Client: A tryptophan in a lysine-rich loop marks the site on my target, a thioredoxin from Bacteroidota.

The target sequence is MKKLMILAMMATVSLSACSQTKQDNPETANQTASVANTTVVSENTSKPVEMNTQMFIDNIVDYKNSKEWDYKGDKPAVIDFYATWCGPCKRLSPILEELASEYNGQINFYKIDVDKEQELAAVFGIQSIPMVLLIPKEGKPYVVQGLRPKAELKQAIDSTLIK

My starting minibinder is DVFEEVRRILRERGEGFAAWLFERYYELYRRDPEAYAPVLERMAAAHRDLRRAYEEAKRRLRAR

Consultant: That is Trp69. Residues numbered below 60 here are the binder's, and the rest are the target's. All structures and binding effects are predictions, with no binder made or tested.

Client: What about p.Glu15His with p.Met43Phe? Glu15 forms a salt bridge with Lys67, and Met43 rests on Gly125.

Consultant: Computed binding goes down sharply, leaving no reliable pose. Phenylalanine may be too rigid against the glycine backbone, but either edit could be responsible.

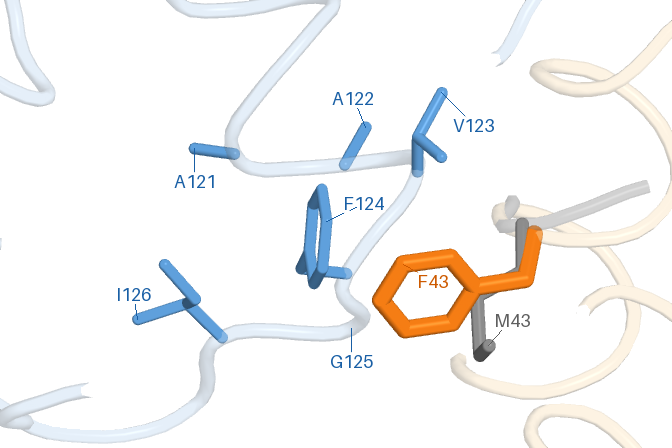
p.Met43Phe overlaid on the earlier pose near Gly125, with the old side chain gray, the new orange and target residues blue. Throughout, dashed lines are the polar contacts of just the one model drawn; some don't hold up in repeat predictions, and the text doesn't count them.

Client: And p.Phe17Tyr with p.Arg42Ile? Phe17 lies against Val61, Tyr63, Glu68 and Trp69, while Arg42 grazes Ala122.

Consultant: The modelled interface deteriorates badly, and the binder's placement becomes uncertain. Burying a hydroxyl could be costly, as could losing the arginine.

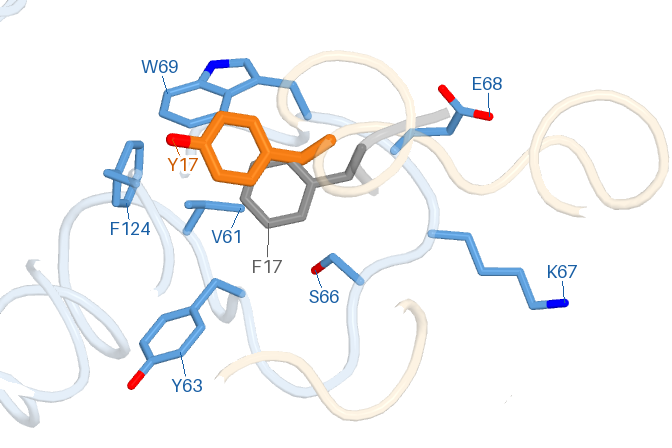
p.Phe17Tyr overlaid on the earlier pose beside Val61, Tyr63 and Trp69.

Client: What of p.Arg24Gln and p.Met43Lys, where the old residues touch Val143 and Gly125 respectively?

Consultant: This mutant is far less likely to bind, by the model, and has no dependable pose. Both edits may weaken nonpolar packing.

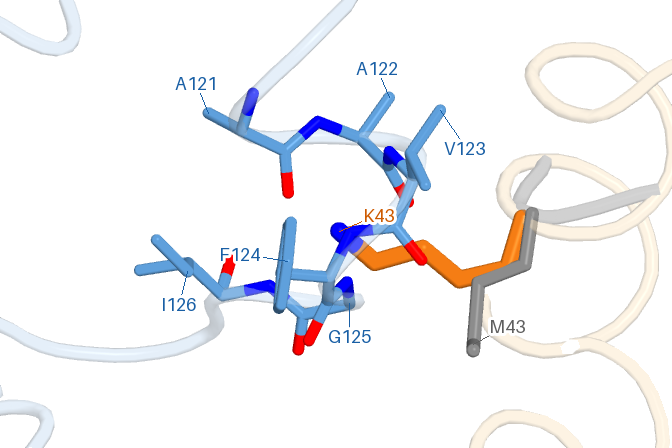
p.Met43Lys overlaid on the earlier pose near Phe124 and Gly125.

Client: Take p.Leu21Pro with p.His47Asn. Leu21 meets Phe124; His47 touches Val123 and hydrogen-bonds to the Tyr63 backbone.

Consultant: It is inferior by the score, with no trustworthy placement. Proline may disrupt the second helix, and asparagine offers less packing surface than a ring.

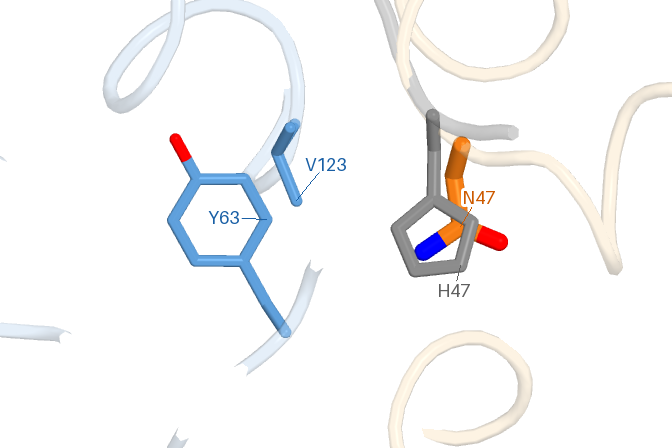
p.His47Asn beside Tyr63 and Val123.

Client: How about p.Gly14Asp and p.Glu15Asp? Gly14 skims Lys67 and Glu68, next to Glu15's salt bridge.

Consultant: The modelled interaction gets much weaker, with no settled pose. The loop may need glycine's flexibility, or the extra acid may repel Glu68.

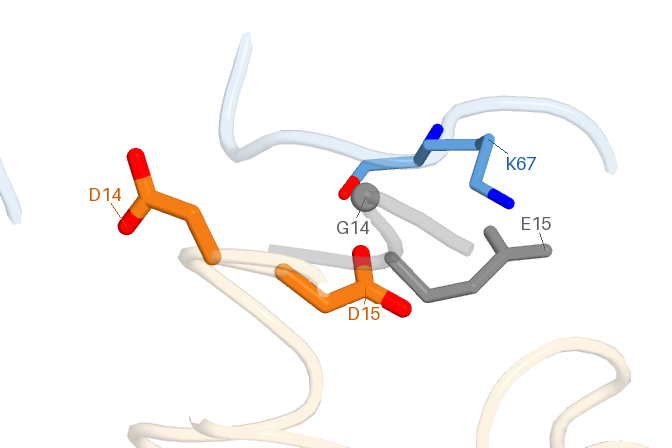
p.Gly14Asp and p.Glu15Asp near Lys67.

Client: And p.Glu15Val with p.Leu28Pro? Glu15 pairs with Lys67, while Leu28 has no lasting contact.

Consultant: Computed binding goes up, making this the running best. Val15 only brushes Lys67, so the salt bridge appears dispensable. Pro28 stays off the target and might stiffen its loop; the contacts don't explain the gain.

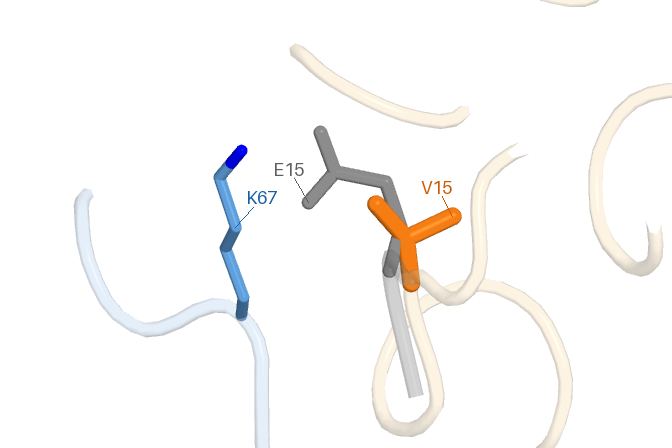
p.Glu15Val beside Lys67.

Client: On that design, consider p.Gly16Asp, p.Phe17Ile and p.His47Tyr. Residues 16 and 17 make backbone hydrogen bonds with Lys67, Phe17 sits against Trp69, and His47 touches Tyr63 and Val123.

Consultant: The modelled interface improves greatly, and all three edits join the running best. The bonds to Lys67 persist. Asp16, though close to the like-charged Glu68, forms a salt bridge with Lys140 and hydrogen-bonds to the Trp69 backbone. Ile17 trades Val61 for Ser66 and Lys67, while Tyr47 keeps histidine's contacts. Together they probably grip the loop more closely, though the credit can't be divided.

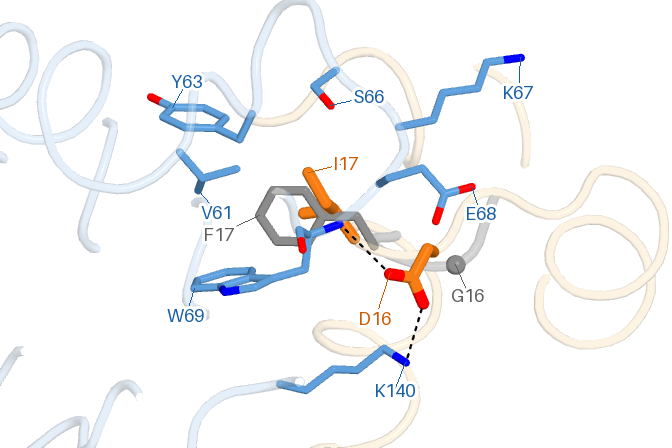
p.Gly16Asp and p.Phe17Ile with Lys67, Glu68, Trp69 and Lys140.

Client: What about p.Arg42Met and p.Asp49Trp? Arg42 now grazes Gln127, and Asp49 skims Ser66 and Lys67.

Consultant: That mutant is far inferior by the score and lacks a credible pose. Exchanging two peripheral charges for greasy side chains may be harmful, though their slight contacts explain little.

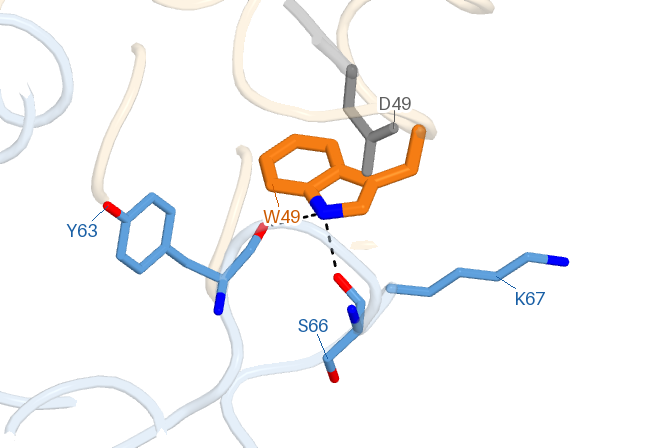
p.Asp49Trp near Tyr63, Ser66 and Lys67.

Client: And p.Tyr25Asn with p.Ala37Arg? Tyr25 lies on Gly125 and hydrogen-bonds to its backbone; Ala37 makes no steady contact.

Consultant: The modelled interaction gets stronger, so both enter the running best. Asn25 still touches Gly125 but bonds to the Phe124 backbone, and Arg37 stays clear. Leu21 gains Val123 and Tyr29 bonds to Gln127, while Arg24 and Tyr47 lose hydrogen bonds to Gln145 and Tyr63. The smaller residue may let the helix reseat.

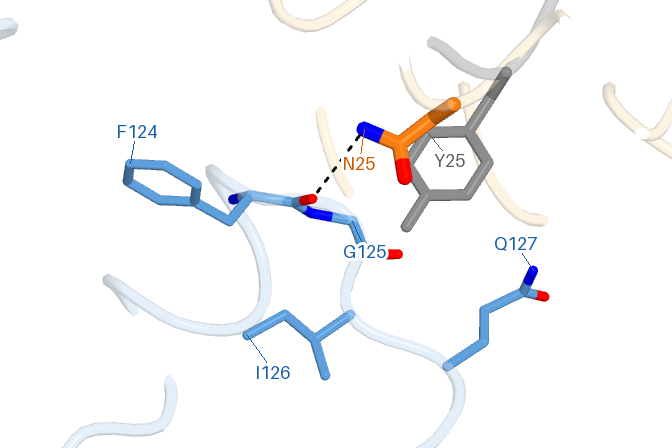
p.Tyr25Asn beside Phe124, Gly125 and Gln127.

Client: What of p.Arg24Ile and p.Tyr29Gln? Arg24 leans on Val143, and Tyr29 both touches and bonds to Gln127.

Consultant: Computed binding is about level, so the running best stands. Ile24 still meets Val143 and Gln29 keeps the hydrogen bond, suggesting that neither the charge nor the ring is essential.

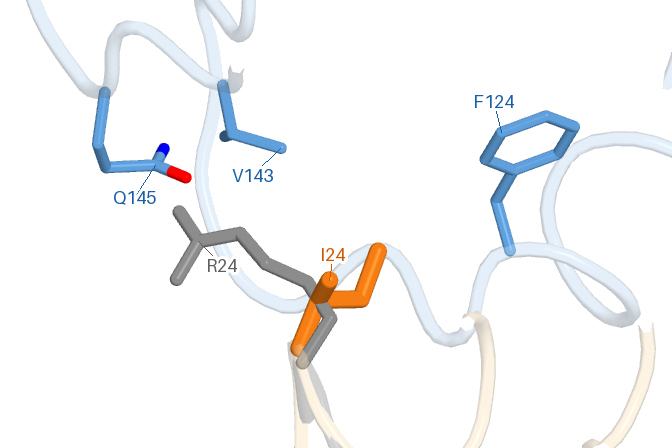
p.Arg24Ile near Phe124, Val143 and Gln145.

Client: Suppose p.Arg42Met comes with p.Leu50Ile. Arg42 brushes Ala122, Ile126 and Gln127; Leu50 has no stable partner.

Consultant: Computed binding goes down steeply, and no convincing pose emerges. Arg42 may matter more than its contacts suggest, although isoleucine could also unsettle the fourth helix.

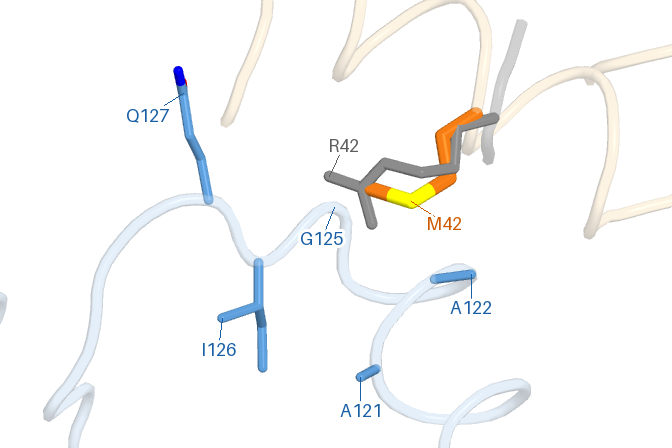
p.Arg42Met near Ala122, Ile126 and Gln127.

Client: And p.Ala19Leu, p.Arg42Met and p.Asp49Trp together? Ala19 is off the interface, Arg42 is at its rim, and Asp49 skims Tyr63 and Ser66.

Consultant: The modelled interface deteriorates severely, with placement again unresolved. Leucine doesn't rescue the other two edits, whose lost charges remain a possible cause.

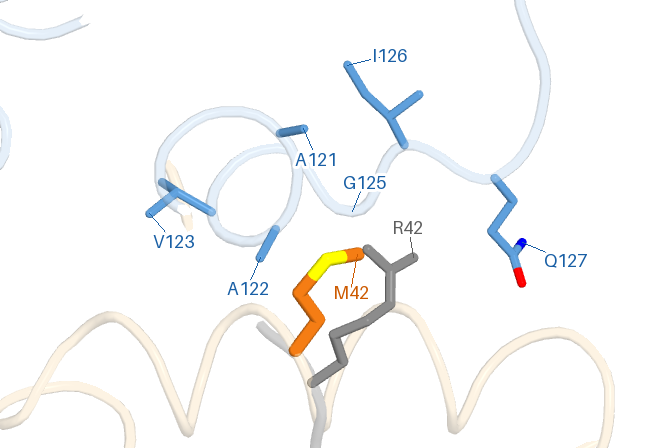
p.Arg42Met overlaid on the earlier pose near Ala122, Ile126 and Gln127.

Client: How about p.Arg24Ile with p.Glu27Arg? Arg24 contacts Val143, and Glu27 holds nothing on the target.

Consultant: By the model, it is about as likely to bind, and isn't kept. Ile24 only grazes Val143 and Arg27 finds no partner, so isoleucine again seems tolerated.

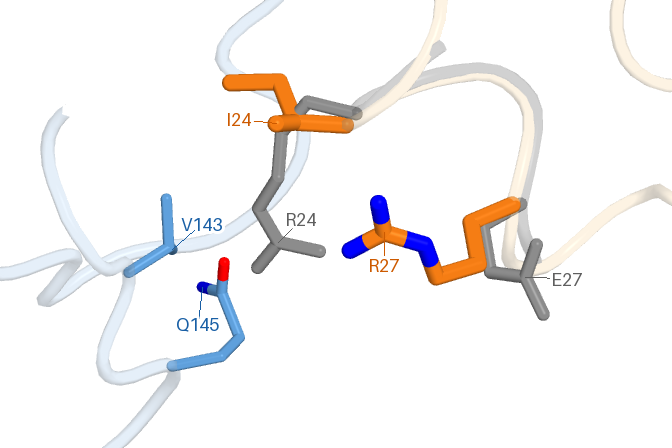
p.Arg24Ile and p.Glu27Arg with Val143 and Gln145.

Client: Take p.Arg13Lys and p.Ile17Leu. Arg13's backbone bonds to Lys67, and Ile17 nestles against Tyr63 and the stretch from Ser66 to Trp69.

Consultant: The modelled interaction gets weaker. Lys13 loses that bond, and Leu17 keeps its backbone bond but gives up packing against Ser66 and Lys67. Isoleucine's branching near the backbone may fit this loop better, though either loss could count.

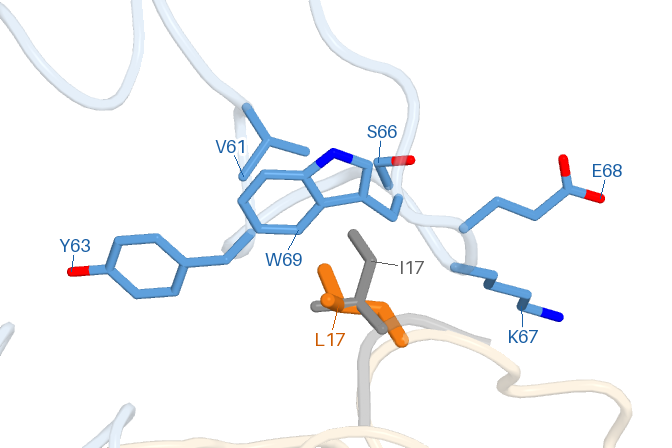
p.Ile17Leu among Tyr63, Ser66, Lys67 and Trp69.

Client: What about p.Arg42Met and p.Asp49Trp on the present running best, where they lightly touch the Ala122 region and Tyr63 and Ser66, respectively?

Consultant: The mutant is far inferior by the score, without a reliable pose. Carrying Asn25 and Arg37 apparently doesn't make this pair acceptable.

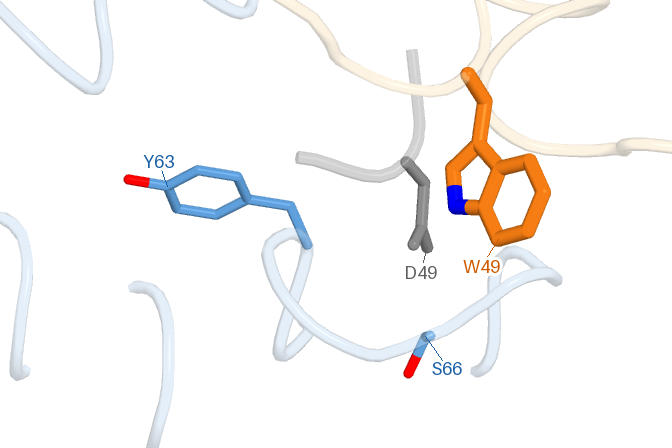
p.Asp49Trp beside Tyr63 and Ser66.

Client: And p.Ile17Phe with p.Arg24Gln? Ile17 fits along the Lys67 loop, and Arg24 covers Val143.

Consultant: Computed binding goes down a long way. Phe17 reaches Val61 and Phe124 but leaves Ser66, Lys67 and Glu68, apart from its backbone bond to Lys67. Gln24 hardly meets Val143, yet Ile24 does likewise in one mutant without harm. That points tentatively to the ring's fit or glutamine's polarity.

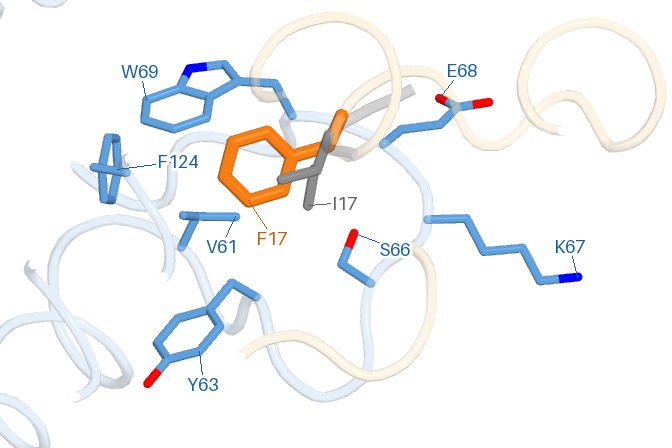
p.Ile17Phe among Val61, Tyr63, Trp69 and Phe124.

Client: What of p.Arg24Met and p.Arg42Tyr, replacing the arginines on Val143 and near Ala122?

Consultant: By the model, this mutant is much less likely to bind. Met24 adds Phe124 and Tyr42 settles on Ala122, but Trp20 loses Val143, Leu21 loses Val123, and Tyr29's bond to Gln127 disappears. The new packing may displace more useful contacts.

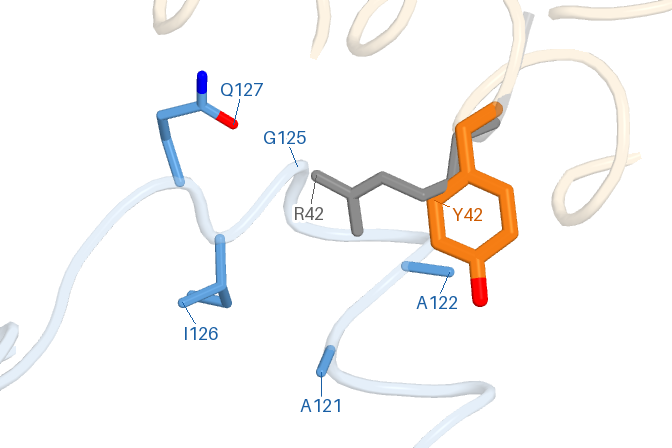
p.Arg42Tyr near Ala122, Ile126 and Gln127.

Client: Consider p.Asp16Tyr and p.Trp20Tyr. Asp16 bonds to the Lys67 backbone near Glu68; Trp20 spans Lys140, Pro141 and Val143.

Consultant: The modelled interface deteriorates drastically, leaving the pose in doubt. Tyrosine may crowd the loop at 16, or cover less than tryptophan at 20.

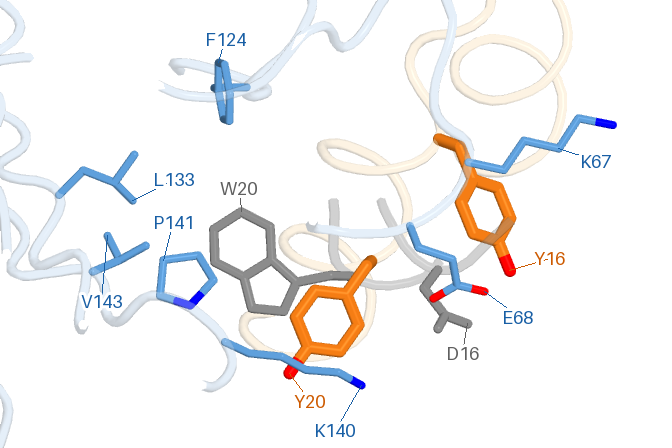
p.Asp16Tyr and p.Trp20Tyr with Lys67, Glu68, Lys140, Pro141 and Val143.

Client: And p.Arg24Gln with p.Arg42Asn, again at Val143 and beside Ala122?

Consultant: The modelled interaction gets far weaker. Both amides only graze those partners, while Leu21 loses Val123, Asn25 its packing on Gly125, and Tyr29 its bond to Gln127. Polarity alone may not replace arginine's length and charge.

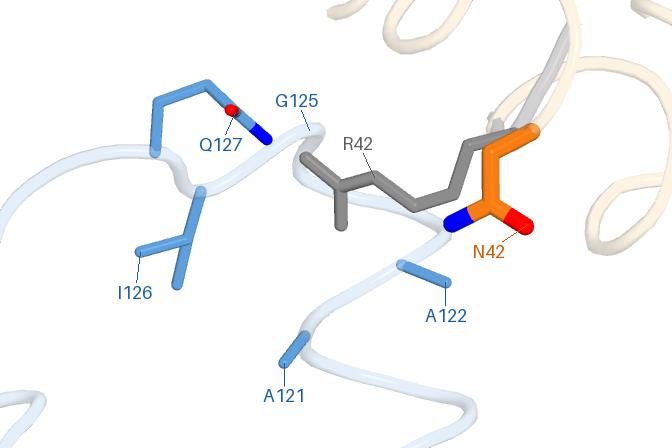
p.Arg42Asn near Ala122, Ile126 and Gln127.

Client: Which design comes out best overall?

Consultant: The one carrying p.Glu15Val, p.Gly16Asp, p.Phe17Ile, p.Tyr25Asn, p.Leu28Pro, p.Ala37Arg and p.His47Tyr. It is far superior to the start by the score, with a confidently predicted interface.

Its sequence is DVFEEVRRILRERGVDIAAWLFERNYEPYRRDPEAYRPVLERMAAAYRDLRRAYEEAKRRLRAR

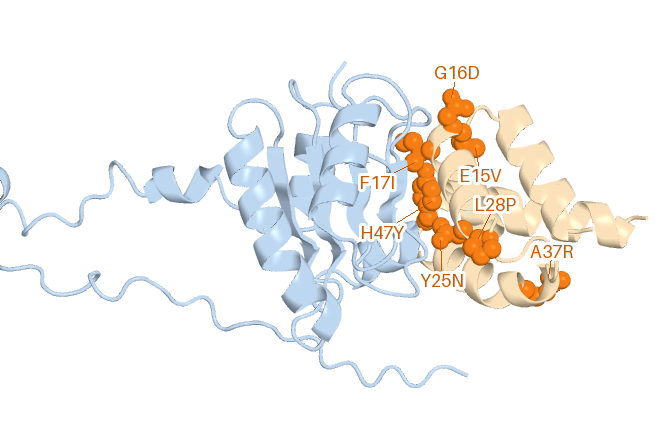
The final complex, with the target pale blue, the binder pale orange and side chains differing from the start as orange spheres.

Client: So what does this target want?

Consultant: The predictions favor backbone hydrogen bonds to Lys67 from positions 13, 16 and 17, with a compact, branched isoleucine at 17 against Tyr63 and Trp69. Aspartate suits 16, although its salt bridge with Lys140 comes and goes and is absent from the final model. Position 15 needs no charge.

They also favor nonpolar cover: Trp20 over Pro141 and Val143, Leu21 on Val123 and Phe124, Met43 on Gly125, and Tyr47 on Tyr63 and Val123. Small, polar Asn25 reaches the Phe124 backbone, position 29 supplies a hydrogen bond to Gln127, and 24 accepts arginine or isoleucine.

Keep Arg42, since every mutant replacing it is predicted to fare far worse despite its faint contacts. The predictions also discourage rings at 17, proline at 21, glutamine at 24 and tryptophan at 49. All edits come in combinations, so each single-position preference remains an inference.